# Tuning a nanobody against YloU

The target was YloU, an alkaline shock family protein from Actinomycetes, possibly represented here by a single domain.

Target sequence: MSTIDQRHAPVNTEPMRQAFAHEAVVAMEADGDIRALGAAITVALCGHWEHDPPCPLAPHHTAAERFGAKIRLRVLFATDPAAEADVRGRIEGALARTGLNGPDGVTTRWQVHSARPSPVREDEAEHAERLVQA

Starting nanobody: QVQLVETGGGLVQAGGSLRLSCAASGNIISNYDVGWYRQAPGKQRELVAAITTNGITYYADSVQGRFTISRDNAKNAVYLQMNSLTPEDTAVYFCNAVGFRTDSGLEVYQYWGQGTQVTVSS

In silico complex, binder last:
Amino acid sequence: MSTIDQRHAPVNTEPMRQAFAHEAVVAMEADGDIRALGAAITVALCGHWEHDPPCPLAPHHTAAERFGAKIRLRVLFATDPAAEADVRGRIEGALARTGLNGPDGVTTRWQVHSARPSPVREDEAEHAERLVQA
Amino acid sequence: QVQLVETGGGLVQAGGSLRLSCAASGNIISNYDVGWYRQAPGKQRELVAAITTNGITYYADSVQGRFTISRDNAKNAVYLQMNSLTPEDTAVYFCNAVGFRTDSGLEVYQYWGQGTQVTVSS
């Protein structure tokens, strides 16, 4: 009995991704392009707008829907739990800026009204799993 | 439920003015962000002006400086003052009320009026 001892597998040093969600409400001018919000988040998480999927730090999806002067945002992302706070800080930092310059030199401006962590919803479970595996 | 009724549309000559009203019943309009949208034939509906629950206003570039949105909480109504009208302002104008709640997650409640026609003749 004392001779069985090597139950340890090598420690897995690869990140173990889990899914998370972040939600926000942002005010934007009536003509503002809501796609700028998703672009700003992708730049903050991935470092630039162009790369092969998925984003190395946090594969993600940003849903944006306009309701008058306000836009409802929901970011579904997958990352190592140890990086969750960093990813959320980057999302909030991107939203705390007042805008993003587009490729044609046009600036889209916004003002964040609220941003908070949110649980992954049941209807998001399949999408969340795809992000985890990306 | 919130019911919204627009009034104040009509026919006006270019350079003229109109004031649209959005009156609410069934709930207090001051609890909602309110927007005015317009839709011309063959075009997509577009937001032209909005006022938030705390009184911050937003305008489309095409109407900035000519249109003014305001609230009158005593009358449970929101107004759109439209000055220096041009034929390009001809459209059906719709009032929209939006509420946000965060008690059990972010939820959005949205209501629309039936619209009022504005026609600007040259």

The site ran along the target's strands at Glu23 to Ala27, Phe67, Lys70 to Arg72, and His113, Ser114 and Arg116, taking in loop residues Met28 to Asp31, Gly68 and Ala69. The nanobody's CDR3 lay over Val25, Phe67 and their charged neighbours, its framework and CDR2 met the loops, and its Asp33 in CDR1 paired with target Lys70.

Every structure and binding outcome here was computed, not measured. Each trial was compared with the best design so far, called the reference. Replacements are always in the nanobody, which is numbered sequentially along its chain.

## 1. Thr52→Asn and Leu106→Thr

Thr52 in CDR2 grazed target Lys70, while Leu106 in CDR3 rested against target Glu23, Val25 and Arg72. The pair was predicted to impair binding severely, and no reliable pose emerged. Threonine is shorter and more polar than leucine, so it may have covered that patch poorly, though Asn52 could share the blame.

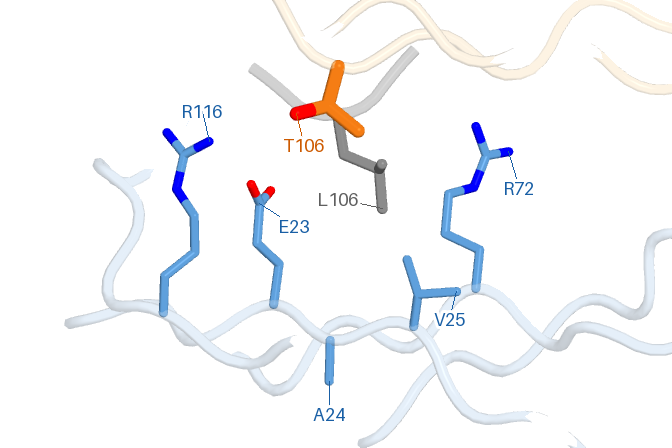
Leu106→Thr overlaid on the reference pose near target Glu23, Val25 and Arg72, with the old side chain gray, the new one orange and target residues blue. Throughout, dashed lines are the polar contacts of just the one model drawn; the text counts only contacts that most of the models share.

## 2. Val98→Leu, Thr102→Asn and Val108→Leu

Within CDR3, both valines touched target Phe67, Val108 also reached Arg72, and Thr102 brushed Arg116. This variant underperformed badly in silico and could not be placed with confidence. Leucine keeps valine's hydrophobic character but adds a carbon, and two such additions may have crowded Phe67.

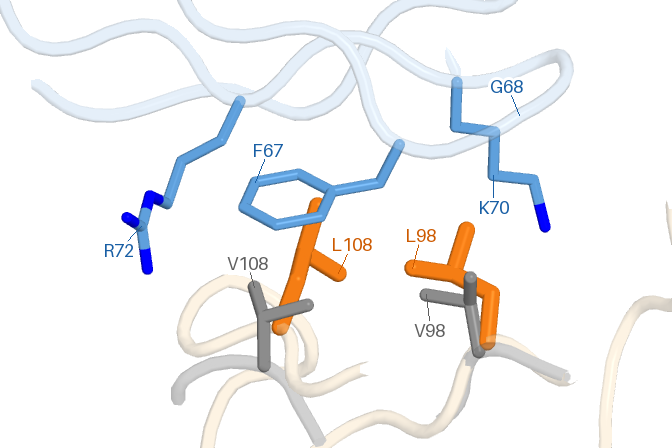
Val108→Leu and Val98→Leu overlaid on the reference pose near target Phe67 and Arg72.

## 3. Tyr58→Thr, Tyr59→Asn and Leu106→His

In CDR2, Tyr58 lay against target Ala27, Met28 and Ala69, and Tyr59 skimmed Ala30. Leu106 covered the patch around target Val25. The modelled interface deteriorated, leaving the pose uncertain. Losing Tyr58's broad ring or putting polar histidine beside Val25 could each have cost nonpolar contact.

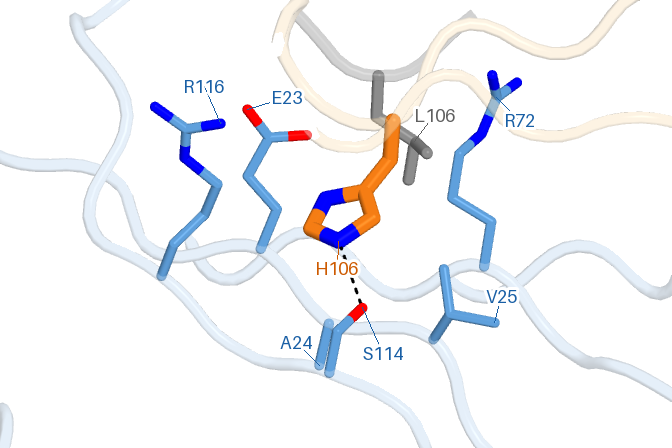
Leu106→His beside target Glu23, Val25 and Arg72.

## 4. Ala50→Phe, Thr102→Ser and Leu106→Phe

Ala50 in CDR2 sat against target Ala69, Thr102 lightly met Arg116, and Leu106 contacted Glu23, Val25 and Arg72. Together, the replacements were expected to reduce affinity sharply. No dependable pose was found, perhaps because two rigid rings were too bulky for spaces that had held aliphatic side chains.

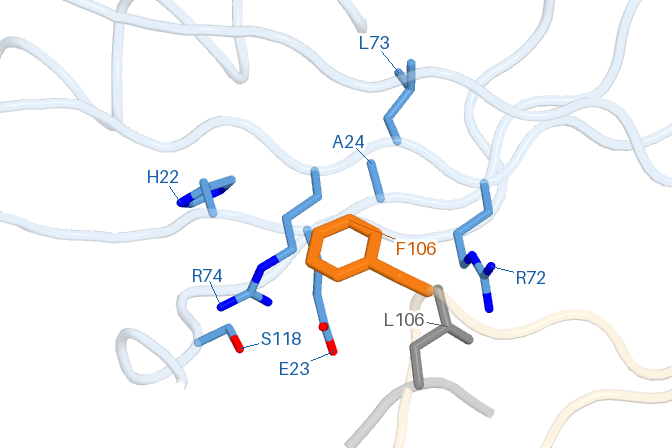
Leu106→Phe overlaid on the reference pose near target Glu23, Ala24 and Arg72.

## 5. Asp33→Gly and Leu106→Phe

Asp33 formed the salt bridge to target Lys70, and Leu106 leaned on the strands at Val25 and Arg72. Predicted binding fell steeply, with no convincing placement. Glycine cannot supply a salt bridge, but Phe106 had also appeared in the previous setback, so either replacement might have been responsible.

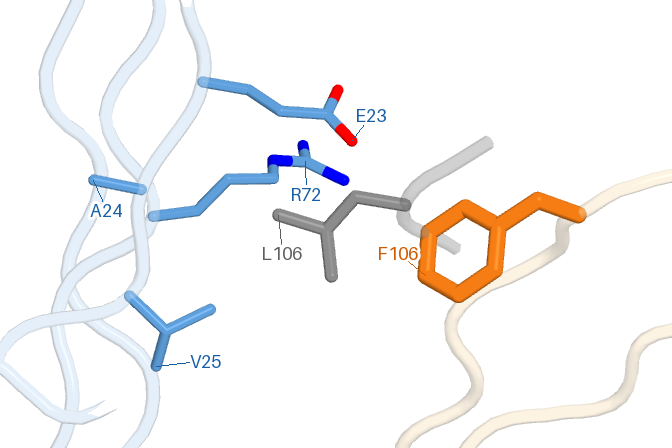
Leu106→Phe overlaid on the reference pose beside target Glu23, Val25 and Arg72.

## 6. Tyr58→Lys and Tyr59→Leu

Tyr58 spanned target Ala27, Met28 and Ala69, whereas Tyr59 only just reached Ala30. The result fell far short of the reference in silico, and its pose was unresolved. A flexible, charged lysine was probably a poor substitute for a flat ring on these nonpolar residues.

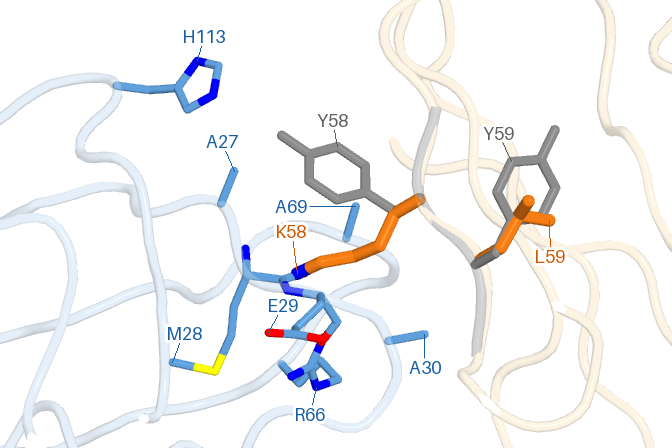
Tyr58→Lys and Tyr59→Leu overlaid on the reference pose near target Ala27, Met28, Ala30 and Ala69.

## 7. Gly99→Glu, Thr102→Leu and Leu106→Ile

Gly99 in CDR3 had no consistent target contact, Thr102 grazed target Arg116, and Leu106 touched Glu23, Val25 and Arg72. The combination was predicted to improve binding and became the reference.

Ile106 kept those contacts, added target Ala24, and made backbone hydrogen bonds with Glu23 and Arg72. Nanobody Leu102 and Gly105 each gained a backbone hydrogen bond with target Arg116, and Phe100 now reached target Phe67. Glu99 made no lasting contact. Isoleucine branches next to the backbone and favors extended conformations, which may have settled CDR3 against the strands, although the three replacements were not separated.

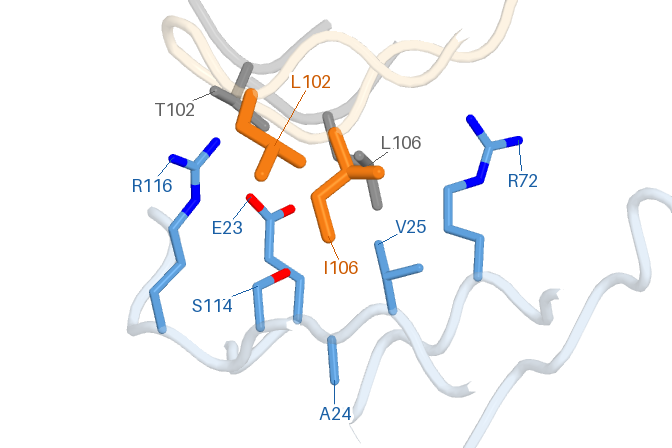
Leu106→Ile and Thr102→Leu with target Glu23, Ala24, Val25, Arg72 and Arg116.

## 8. Tyr58→Glu and Gly105→Ala

Tyr58 now rested on target Met28 and Ala69, while Gly105 made its backbone hydrogen bond with Arg116. The modelled interface deteriorated drastically, and no trustworthy pose remained. Glutamate removed the ring and brought negative charge toward an already acidic target loop. Alanine may also have restricted a backbone shape that glycine allowed.

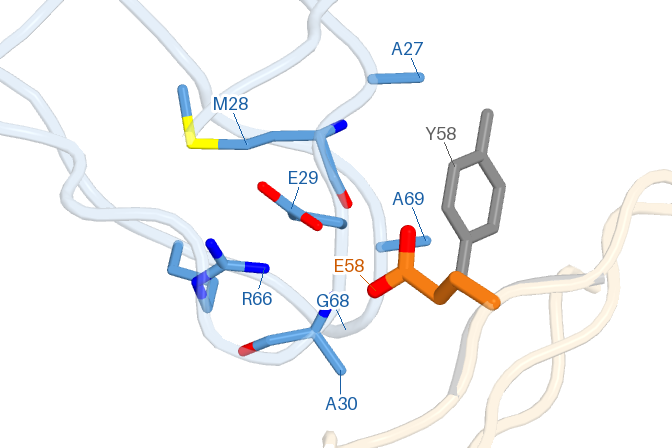
Tyr58→Glu overlaid on the reference pose near target Met28, Glu29 and Ala69.

## 9. Asp33→Glu, Ser104→Tyr and Glu107→Asp

Asp33 both touched and paired with target Lys70. In CDR3, Ser104 and Glu107 had only glancing contact with target Arg116 and Arg72, respectively. A large loss of affinity was expected, and the binder's position was uncertain. Both acidic replacements preserved charge, so altered reach or tyrosine's bulk may have mattered, but the contacts did not settle which.

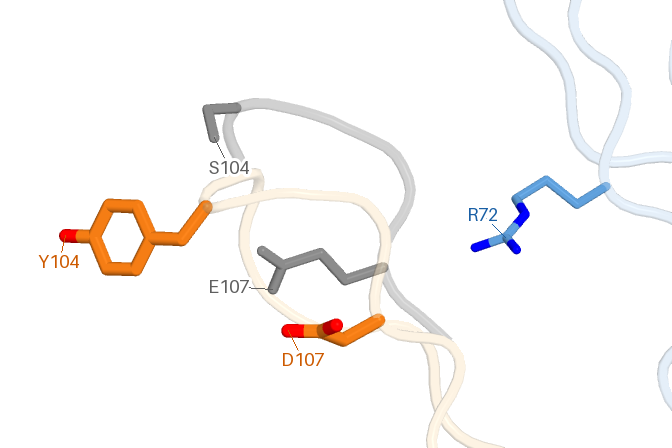
Ser104→Tyr and Glu107→Asp near target Arg72.

## 10. Phe100→Leu and Glu107→Lys

Phe100 in CDR3 bridged target Val25, Phe67 and Lys70, with Glu107 at the edge of Arg72. This pair underperformed by a wide margin in silico, yielding no credible pose. Leucine offers less surface than an aromatic ring, and lysine may have been repelled by Arg72.

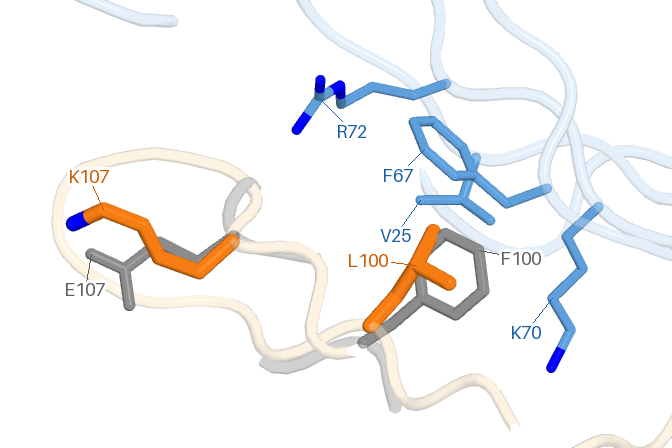
Phe100→Leu and Glu107→Lys with target Val25, Phe67, Lys70 and Arg72.

## 11. Leu102→Pro and Ile106→Leu

Leu102 had a backbone hydrogen bond with target Arg116. Ile106 covered Glu23 to Val25 and Arg72, with backbone bonds to Glu23 and Arg72. The replacements were predicted to impair binding greatly.

Pro102 merely brushed Arg116. Leu106 still touched Glu23 and bonded with Arg72, but lost the other contacts, and CDR2 and framework contacts rearranged. Proline, which is rigid and lacks a backbone NH, may have disturbed the loop, while the return to leucine probably contributed to the thinner packing.

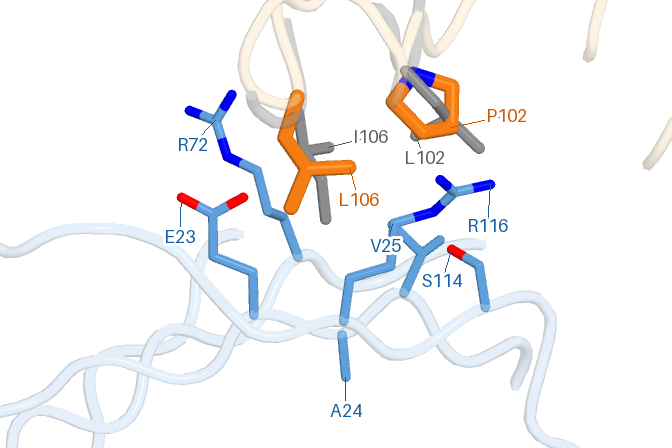
Ile106→Leu and Leu102→Pro with target Glu23, Val25, Arg72 and Arg116.

## 12. Gly105→Ala, Ile106→Val and Val108→Tyr

Gly105 bonded with target Arg116, Ile106 lay across Glu23 to Val25 and Arg72, and Val108 touched Phe67 and Arg72. Here the modelled interface deteriorated.

The binder shifted. Ala105 met target Glu23 instead of bonding with Arg116, Val106 kept only faint contacts, and Tyr108 retained Phe67 alone. Framework Tyr37 also lost its hydrogen bond to the backbone of target Gly68. Valine branches like isoleucine but is a carbon smaller, suggesting that reach mattered too, though the other replacements could have driven the shift.

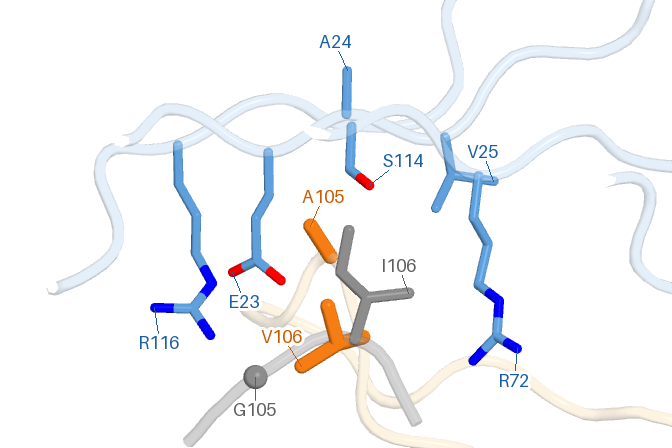
Ile106→Val and Gly105→Ala with target Glu23, Val25, Arg72 and Arg116.

## 13. Thr52→Leu and Phe100→Trp

Thr52 only skimmed target Lys70, while Phe100 contacted Val25, Phe67 and Lys70. The variant outperformed the reference in silico and took its place.

Leu52 settled against Lys70, and Trp100 extended the ring's coverage to Arg72, although Ile106 lost its backbone bond with target Glu23. Lysine and arginine have long hydrocarbon stems, and tryptophan can also interact favorably with their positive tips. Both replacements plausibly exploited these surfaces, but their shares of the gain were unknown.

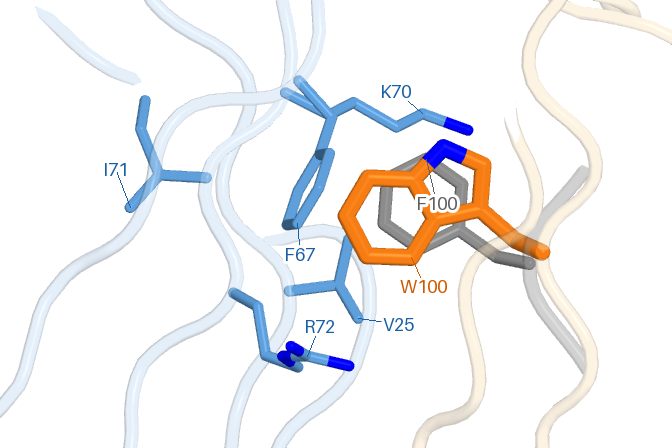
Phe100→Trp with target Val25, Phe67, Lys70 and Arg72.

## 14. Asn54→Ile, Ile106→Phe and Val108→Thr

Asn54 in CDR2 grazed target His113. Ile106 covered Glu23 to Val25 and bonded with Arg72, while Val108 met Phe67 and Arg72. Affinity was expected to drop substantially, and no firm pose emerged. Phenylalanine may again have been the wrong shape at 106, and threonine replaced a nonpolar methyl with a hydroxyl near Phe67.

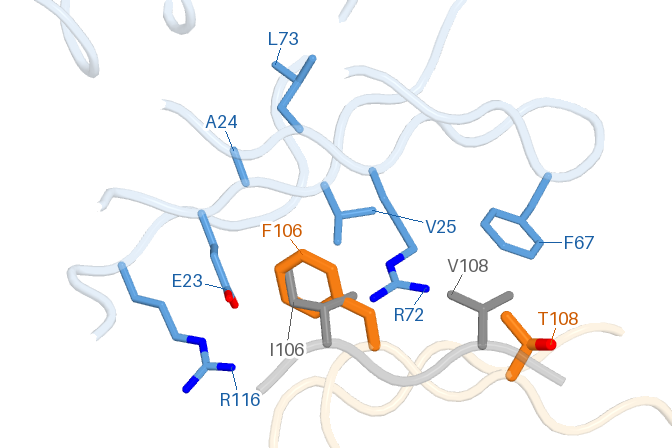
Ile106→Phe and Val108→Thr with target Glu23, Val25, Phe67 and Arg72.

## 15. Tyr58→Lys and Val98→Phe

Tyr58 stretched across target Ala27, Met28, Glu29 and Ala69, and Val98 lightly touched Phe67. Binding was predicted to suffer heavily, with no secure placement. Any attraction between lysine and Glu29 apparently failed to offset the lost ring, possible crowding by Phe98, or both.

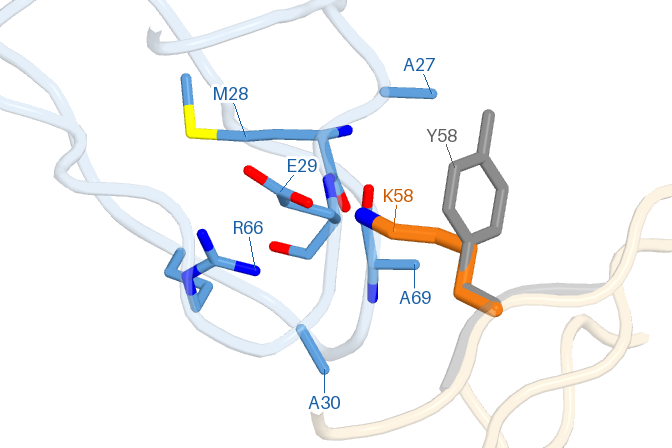
Tyr58→Lys overlaid on the reference pose near target Ala27, Met28, Glu29 and Ala69.

## What YloU wants from a binder

The best design came from trial 13 and carried Thr52→Leu, Gly99→Glu, Phe100→Trp, Thr102→Leu and Leu106→Ile. It far outperformed the starting nanobody in silico, with a confidently modelled interface.

Final sequence: QVQLVETGGGLVQAGGSLRLSCAASGNIISNYDVGWYRQAPGKQRELVAAILTNGITYYADSVQGRFTISRDNAKNAVYLQMNSLTPEDTAVYFCNAVEWRLDSGIEVYQYWGQGTQVTVSS

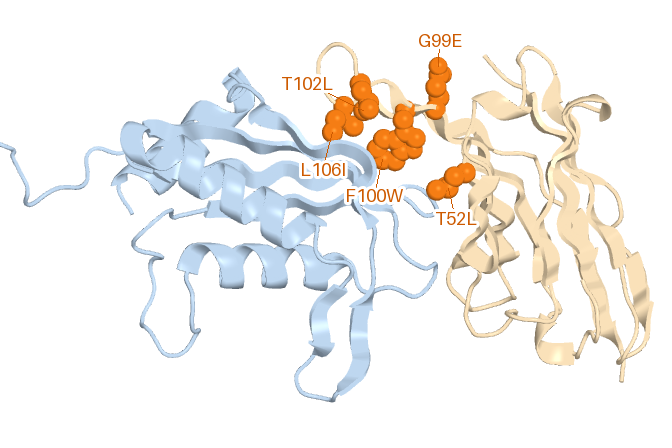
The whole final complex, with the target pale blue, the nanobody pale orange and side chains that differ from the start as orange spheres.

The predictions favored a CDR3 that covered the target's strands closely: a large aromatic at 100 across Val25, Phe67, Lys70 and Arg72, isoleucine at 106 over Glu23 to Val25, and compact valines at 98 and 108 near Phe67. Nanobody Leu102 and Gly105 supplied backbone bonds to target Arg116, and Gln110 added contact with Phe67.

Elsewhere, they favored a short acid at 33 and a leucine at 52 against target Lys70, with Tyr58's ring over the Ala27 to Glu29 stretch and Ala69. Framework Tyr37, Leu47 and Asp61 met the target's loops but were never varied, and Asp61 remained near the like charges of target Glu29 and Asp31.

The predictions argued against polar, aromatic or smaller residues at 106, losing the rings at 58 or 100, enlarging 98 or 108, and constraining the loop with Pro102 or Ala105. Because every trial combined replacements, these preferences are inferences from patterns rather than isolated effects.